The target was the Spore protein YkvP/CgeB glycosyl transferase-like domain-containing protein from Bacillota.

Target sequence: MQVTVKLSSREGAAHISGILAGFTLLAKRGKLTLRVQDVRQGNPLAREALLETEIDGRTVVFDLMDGYFYNDPAAVLALFHRADVVFKRSFSEEKNRQFPGDIPAKLRPLGLNYYVTCPGSPLEAERSAKSRLKQWALSTRCYPQDFEARLTRVRKKPRILFLTRLWDPEEPAVQQYPDLQAEWRQVNADRIELLHRLQSAFPAQFTGGVSDNACARRLCPELIVPDKLTGKRAYLHRMQHTEICVASTGLHGSTGWKLAEYVAAGRAIVTEPLRYTLPGGFEEGKNYKTYTSPAECEEQLRQLLADPAAILAMAQHNAAYYQAWLRPEQQVRQALRQLETGEM

Starting minibinder sequence: MRIKRLTQALDLGHGRRHHYALELEDGSWYYLSVLLDDDGDADFRVTNPYGRSQRFRIRGVNARNADEVKDYIRRNFRDILDRYFRGFQ

The two are predicted to dock like this:
């Protein structure tokens, strides 16, 4: 199998990290031949989180955007028009009908995403030796093993984690978009209310807060996480030693990177409803519990805390899902299997 | 040449710029970006599947929202096609 990856993204490069890692790991195992083509200069797709590939003469696109918001929709549609298949992170059959021609028939759900890389990835090749040494020494490399964990027993008082951020509606980029500002204010209000509720309900078991930024200092300075929790290593260690992790949806209902990190660590999950299709049977009641309000989130947490066996079962289902569908080489392998069986 | 399908396209959460996928009876398609002015005029950017774009301005569109822009395009498509799509393919 011959694979060429065409690097077009500058601003979205972190979003495609997992797919690049997947191809790199498969190539290291002799499963494919990987060629890298740098096409970033003057590329109209530079702001898009898209990866174009050629796989045995077929054009296969990986779309890692947070939704259906594209910075250059015309350039994206031109790419999708000439593609044979598009694996889309944010997949909705209803929203796919917006695409013209035969593009909806080319779309496939890709699954969850997060920042994960590996030795020999094209993204790693652009880093200095000093930067790579620092990342190794600080355990900030973001390799698959850095996220991976297993839940083997549940504490008598299980821990709960909710770390998030706020979106500043006063940023110049959104000030002329009143509907977007209103959405950002609502997301912030919901996150603040949830953090206060969980801290009040579970004071000994709950760790939570928001990232330090101007919006957080203005709205909820008491919820800003301590400096000792702000590093990647500290976050990963806390998350990997927490039984139940809470997620909230991103803007436009997008699935955040933390959900993927929780799955990689094999945690029990309570999250807002998932709006996009995930492959491989990632289901409410099996892999996560759903909440639509802070009060419902507290209720779901109380039910899980009263049932340690349910916590462990959910965590085991998430660990199994990670190995089959989300581990970088396996996510790419699942996409390649569809090309072989889908007959395009 | 006639319109096969004209669909408002893509999640772009803003009130005066509207986006459309325009599909013609011969199977060709175009991406339209339409910016409405306060004076009733509109700026169009049309892009073909290969990424080539043309821009033009139409006076007196007098549309207030995405549905009215869609209706205007449907009612006036033959004139729009004849004037602004020539040599574009």
């Amino acid at each position: 199998m011959q694979v060429t990856v065409k690097l077009s993204s500058r601003e979205g490069a972190a979003h495609i990290s997992g797919i690049l890692a997947g191809f790199t790991l498969l190539a290291k195992r002799g499963k494919l031949t990987l060629r890298v083509q740098d096409v970033r200069q003057g590329n109209p797709l530079a702001r898009e989180a898209l990866l174009e590939t050629e796989i045995d003469g077929r054009t296969v696109v990986f779309d890692l955007m947070d939704g259906y918001f594209y910075n250059d929709p015309a350039a994206v549609l031109a790419l999708f028009h000439r593609a044979d298949v598009v694996f889309k992170r944010s997949f909705s059959e209803e929203k796919n009908r917006q695409f013209p021609g035969d593009i909806p028939a080319k779309l496939r759900p890709l699954g969850l995403n997060y920042y994960v890389t590996c030795p020999g990835s094209p993204l790693e090749a652009e880093r200095s030796a000093k930067s790579r040494l620092k990342q190794w020494a600080l355990s900030t490399r973001c390799y698959p093993q850095d996220f991976e964990a297993r839940l083997t027993r549940v504490r008598k008082k299980p821990r709960i984690l909710f770390l998030t951020r706020l979106w500043d509606p006063e940023e110049p980029a959104v000030q002329q978009y009143p509907d977007l500002q209103a959405e950002w204010r609502q997301v912030n209000a919901d996150r603040i209310e949830l953090l206060h509720r969980l801290q009040s309900a579970f004071p000994a078991q709950f760790t939570g807060g928001v990232s330090d930024n101007a919006c957080a200092r203005r709205l909820c300075p008491e919820l800003i996480v301590p400096d000792k929790l702000t590093g990647k290593r500290a976050y990963l260690h806390r998350m990997q030693h927490t039984e139940i992790c809470v997620a909230s949806t991103g803007l436009h209902g997008s699935t955040g990177w933390k959900l993927a990190e929780y799955v990689a660590a094999g945690r029990a999950i309570v999250t807002e409803p998932l709006r996009y299709t995930l492959p491989g049977g990632f289901e409410e009641g099996k892999n996560y519990k759903t909440y639509t309000s802070p009060a419902e989130c507290e209720e779901q947490l109380r039910q899980l805390l009263a049932d340690p066996a349910a916590i462990l079962a959910m965590a085991q289902h998430n660990a199994a899902y990670y190995q089959a569908w989300l581990r970088p080489e396996q996510q790419v392998r699942q996409a390649l299997r569809q090309l072989e069986t889908g007959e395009m | 040449m006639r319109i096969k399908r004209l669909t408002q396209a893509l999640d772009l959460g803003h009130g005066r710029r509207h986006h459309y996928a325009l599909e013609l009876e011969d199977g060709s398609w175009y991406y339209l970006s339409v910016l409405l002015d306060d004076d009733g005029d509109a700026d169009f950017r049309v892009t073909n599947p290969y990424g080539r774009s043309q821009r033009f301005r139409i006076r007196g569109v007098n549309a207030r929202n995405a549905d009215e822009v869609k209706d205007y395009i449907r009612r006036n498509f033959r004139d729009i096609l004849d004037r602004y799509f020539r040599g574009f393919q």

All structures and changes in binding described here were predicted by computation, not measured in the laboratory.

## Variant 1: L10P and P49Q

The starting design, the first template, had no reliable pose, so the contacts of its loop residues Leu10 and Pro49 were unknown. In predicted binding, L10P with P49Q was a step backward. The variant could not be placed reliably either, leaving the loss unexplained.

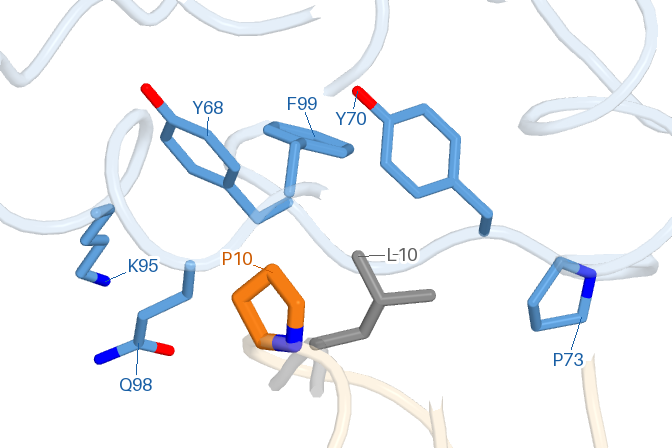
L10P, with the old side chain gray, the new one orange, and target residues, including Tyr68, Tyr70 and Phe99, blue. Dashes in these pictures mark polar contacts in a single prediction; the description keeps to bonds found in a majority of the models.

## Variant 2: A9S

A9S added a hydroxyl to the binder's loop residue Ala9, whose partners were also unknown. With it in place, the binder was predicted to underperform the template. No dependable pose emerged to suggest why.

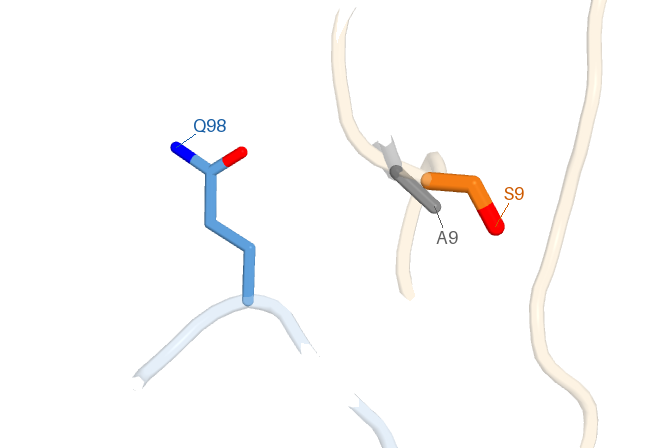
A9S beside target Gln98.

## Variant 3: L12R

L12R put a long, charged side chain in place of loop residue Leu12, which had no assignable contacts. Computed affinity improved, and the variant became the template. Arg12 lay against target Phe69, suggesting that the aromatic ring offered arginine a useful surface.

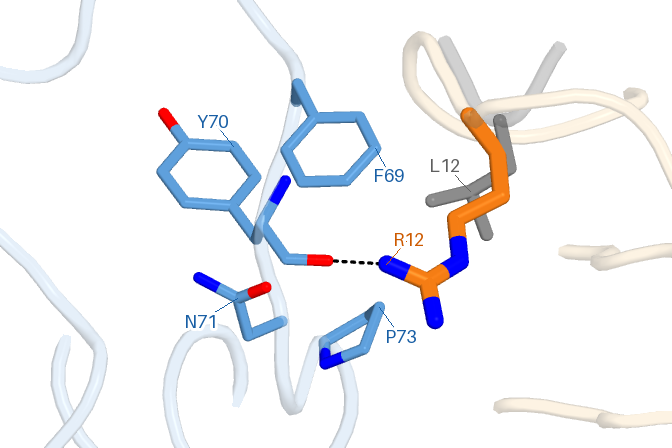
L12R with target Phe69, Tyr70, Asn71 and Pro73.

## Variant 4: Y31V

Tyr31, on the binder's third strand, rested on target Pro73, Ala74 and Leu77. With Y31V in place, predicted binding rose sharply, and the substitution was kept.

Val31 still touched Ala74 and Leu77, while binder Leu10, His19 and Glu23 gained contacts with target Tyr68, Pro73 and Pro100, respectively. The smaller hydrophobic side chain probably let the sheet settle closer to the target helix.

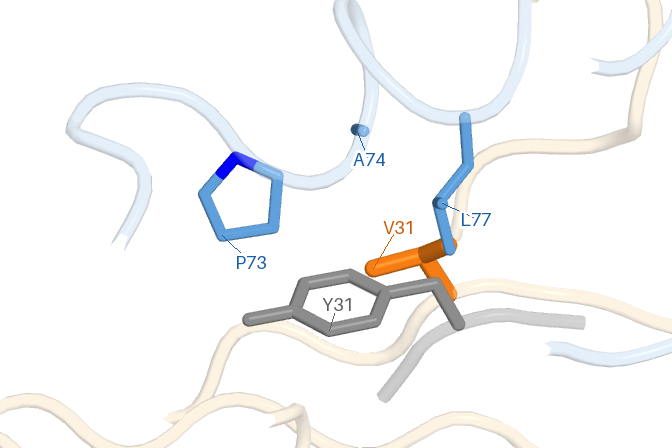
Y31V with target Pro73, Ala74 and Leu77.

## Variant 5: L10K

The binder's Leu10 sat against target Tyr68, Tyr70 and Phe99. On taking L10K, the binder was expected to engage the target far more weakly. Its pose was no longer well defined, perhaps because a charged amine was poorly accommodated among these aromatic rings.

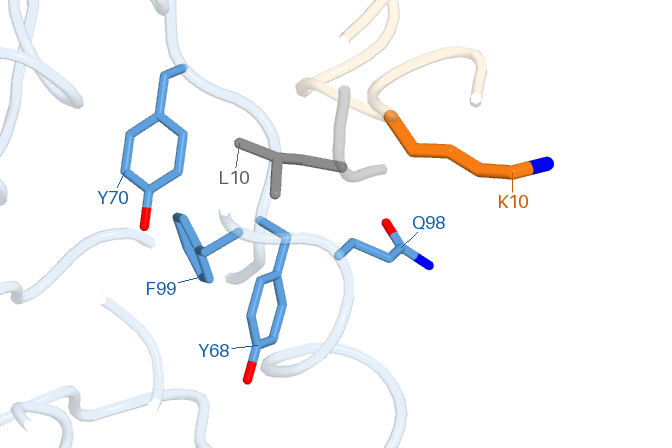
L10K, laid onto the template's pose, with target Tyr68, Tyr70, Gln98 and Phe99.

## Variant 6: W29V

Trp29, on the binder's third strand, spanned target Leu77, His81, Pro100 and Ile103. The modelled affinity conferred by W29V trailed that of the template by a wide margin, and no trustworthy pose remained. Valine was presumably too small to cover the surface that the indole had bridged.

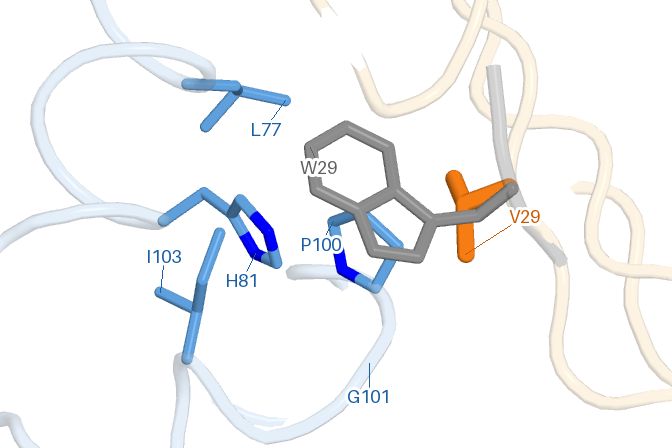
W29V, laid onto the template's pose, with target Leu77, His81, Pro100 and Ile103.

## Variant 7: H14W

His14, in a binder loop, leaned on target Tyr177. For predicted binding, H14W was a setback relative to the template.

Trp14 reached both Tyr177 and target Phe69, but the pose shifted. Although contacts formed elsewhere, binder Arg5 lost its hydrogen bonds to the backbone of target Arg97 and Phe99, and binder Leu10 left target Tyr68. Accommodating the larger ring apparently cost more than it returned.

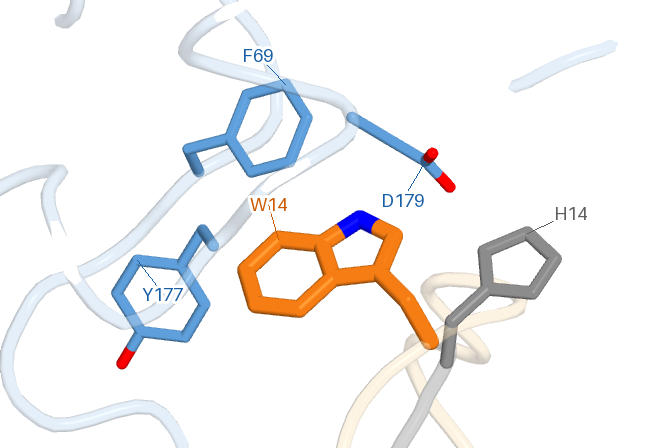
H14W, with the old binder laid onto the new pose, near target Phe69, Tyr177 and Asp179.

## Variant 8: D11S

The binder's loop residue Asp11 only grazed target Tyr68 and Phe69. With D11S in place, the binder was predicted to outperform the template by far, and it became the new template.

Ser11 brushed the same residues, along with target Tyr70 and Pro73. Such light contacts hardly explain the gain, but removing a carboxylate may have made the loop easier to bury against a largely nonpolar surface.

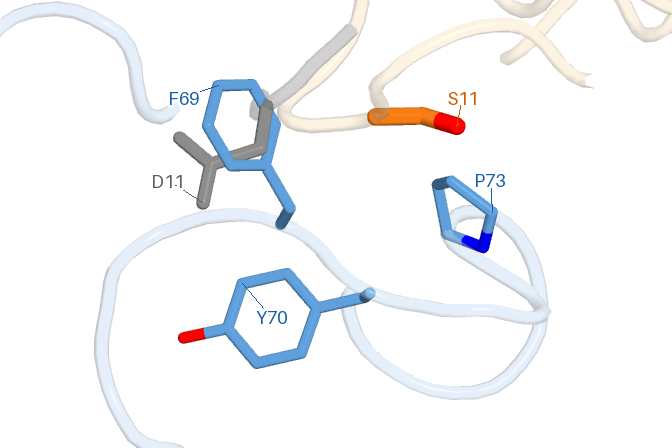
D11S, with the old binder laid onto the new pose, near target Phe69, Tyr70 and Pro73.

## Variant 9: S11D and P49A

S11D restored aspartate at the lightly engaged Ser11, while P49A replaced a loop proline lying on target His81. Computed affinity was greatly diminished versus the template.

Ala49 still met His81, and Asp11 skimmed only target Phe69. Binder Leu10 lost its backbone hydrogen bond with target Tyr70, and binder Arg5 its contact with target Gln98. The previous variant pointed to aspartate as the likely cause, although P49A was never tested alone.

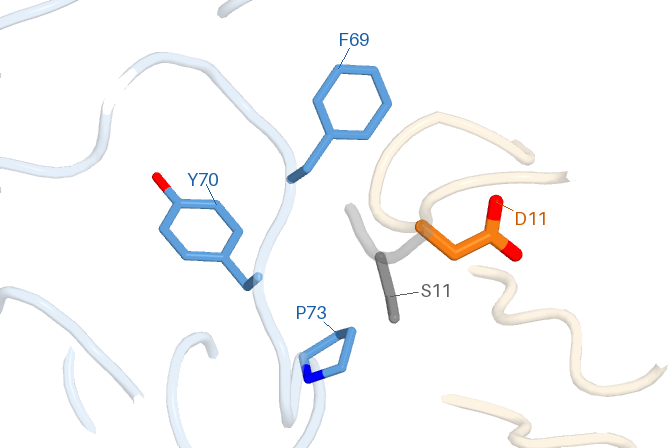
S11D with target Phe69, Tyr70 and Pro73.

## Variant 10: A9L and Y50E

In the binder's loops, Ala9 had no consistent partner and Tyr50 rested against target His81. With A9L and Y50E in place, predicted binding rose, and both were carried forward.

Leu9 reached target Leu77 and Gln98, whereas Glu50 scarcely met target Ala78 and His81. Binder Leu10 exchanged target Phe99 for Phe69 and hydrogen-bonded through its backbone to Gln98, while the backbone pairing with target Tyr70 passed from Leu10 to binder Arg12. Added nonpolar contact at position 9 was a plausible reason, but neither substitution was isolated.

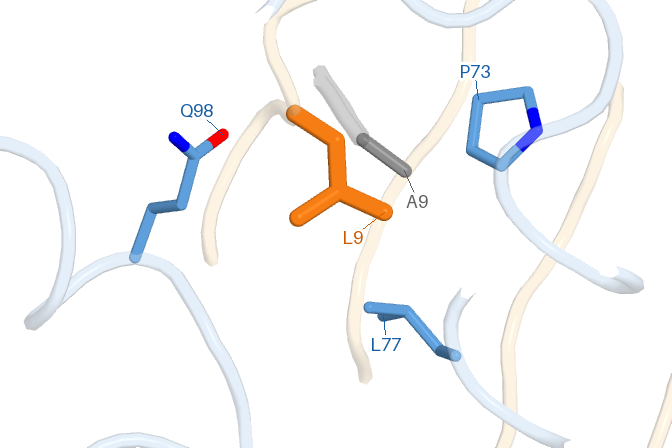
A9L with target Pro73, Leu77 and Gln98.

## Variant 11: P49S

The binder's Pro49 still adjoined target His81. With P49S, engagement was expected to be roughly preserved, and the template stayed unchanged. Ser49 made the same contact, suggesting that the proline ring was not essential.

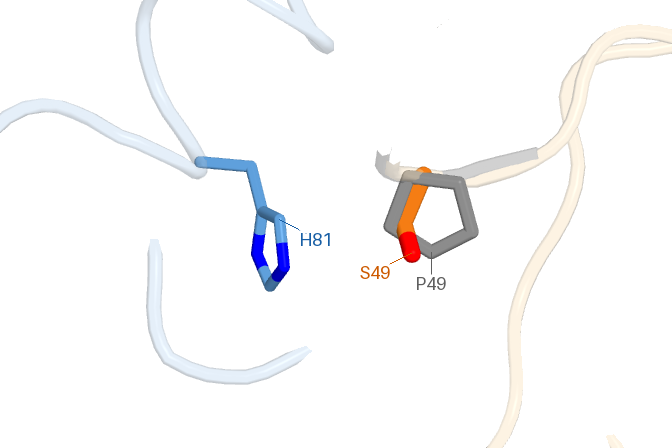
P49S beside target His81.

## Variant 12: E23R

Glu23, on the binder's second strand, lay on target Pro100 and hydrogen-bonded to the backbone of Gly101. The modelled affinity conferred by E23R fell short of the template's.

Arg23 kept the Pro100 contact and bonded to the backbone of target Arg97, Gln98 and Phe99. However, binder Arg5 lost its bonds to that segment, and binder Arg12 no longer rested on target Phe69. Arg23 may have competed with Arg5 for the same carbonyls while giving up glutamate's role as an acceptor.

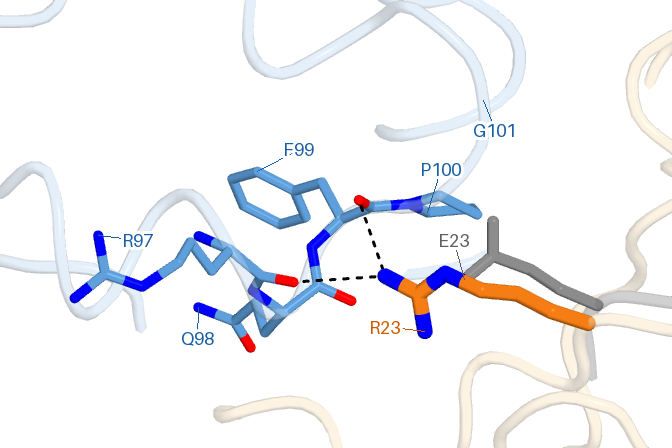
E23R with target residues Arg97 through Gly101.

## Variant 13: L10V and E23R

Binder Leu10 now touched target Tyr68, Phe69 and Lys95, with a backbone bond to Gln98, while binder Glu23 engaged target Pro100 and Gly101. In predicted binding, L10V with E23R was a large step backward.

Val10 retained only Phe69 and the Gln98 bond, and Arg23 hardly reached Pro100. Binder Arg5 again lost its hydrogen bonds, and binder Gly15 lost its bond to target Tyr177. Since E23R alone cost less, valine's shorter reach probably added to the loss.

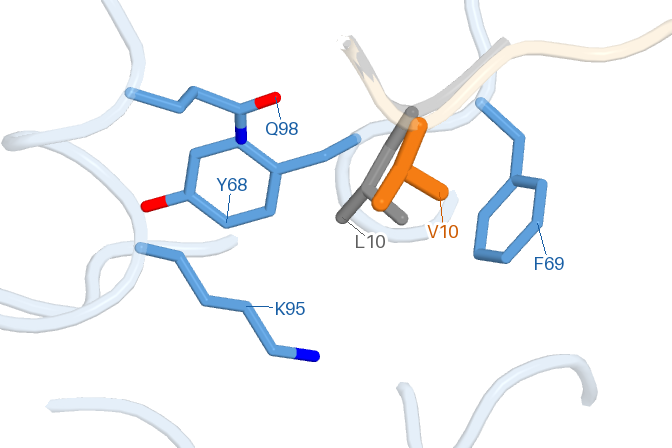
L10V with target Tyr68, Phe69, Lys95 and Gln98.

## Variant 14: G15P and P49Q

In the binder's loops, the Gly15 backbone hydrogen-bonded to target Tyr177, and Pro49 contacted target His81. With G15P and P49Q in place, the binder was predicted to roughly match the template, and neither was kept.

Pro15 lay against target Gln176 and Tyr177, but the backbone bonds from binder positions 14 and 15 to Tyr177 disappeared. Gln49 kept the His81 contact and added a hydrogen bond. Gains and losses may have cancelled.

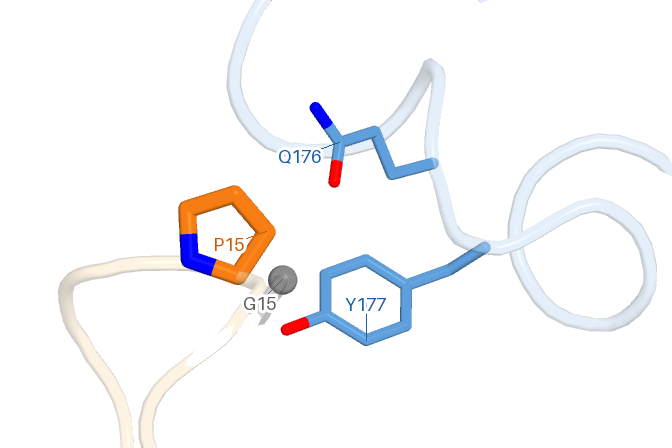
G15P with target Gln176 and Tyr177.

## The final template

The best design was variant 10, which carried A9L, D11S, L12R, Y31V and Y50E. It ranked far above the start in predicted binding, and its interface was modelled with confidence.

Final sequence: MRIKRLTQLLSRGHGRRHHYALELEDGSWYVLSVLLDDDGDADFRVTNPEGRSQRFRIRGVNARNADEVKDYIRRNFRDILDRYFRGFQ

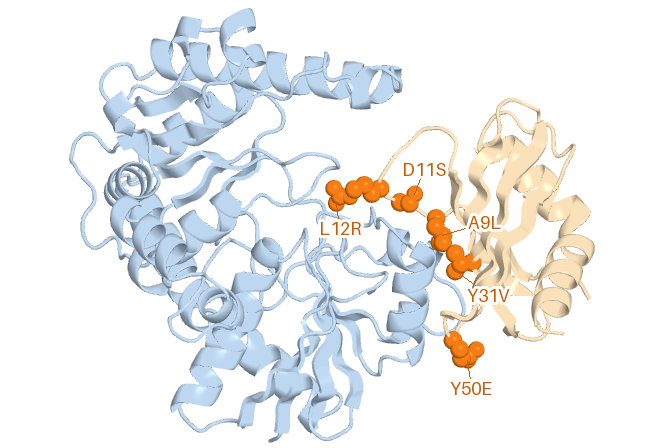
The final complex, with the target pale blue, the binder pale orange, and side chains that differ from the start as orange spheres.

The predictions favored hydrophobic side chains sized to their sites: a broad Trp29 across target Leu77, His81, Pro100 and Ile103, a compact Val31 against target Ala74 and Leu77, and Leu10 against target Tyr68 and Phe69. Beside Leu10, they favored a small, neutral Ser11 and an Arg12 lying along target Phe69 to Asn71. Leu9 and Glu50 were supported only as a pair.

In the preferred polar arrangement, binder Arg5 and Glu23 bonded to the target backbone from Arg97 to Gly101. Binder Arg45, never varied, formed a salt bridge with target Asp72. Position 49 tolerated serine. The predictions argued against lysine and probably valine at binder position 10, aspartate at 11, tryptophan at 14, arginine at 23, valine at 29 and tyrosine at 31.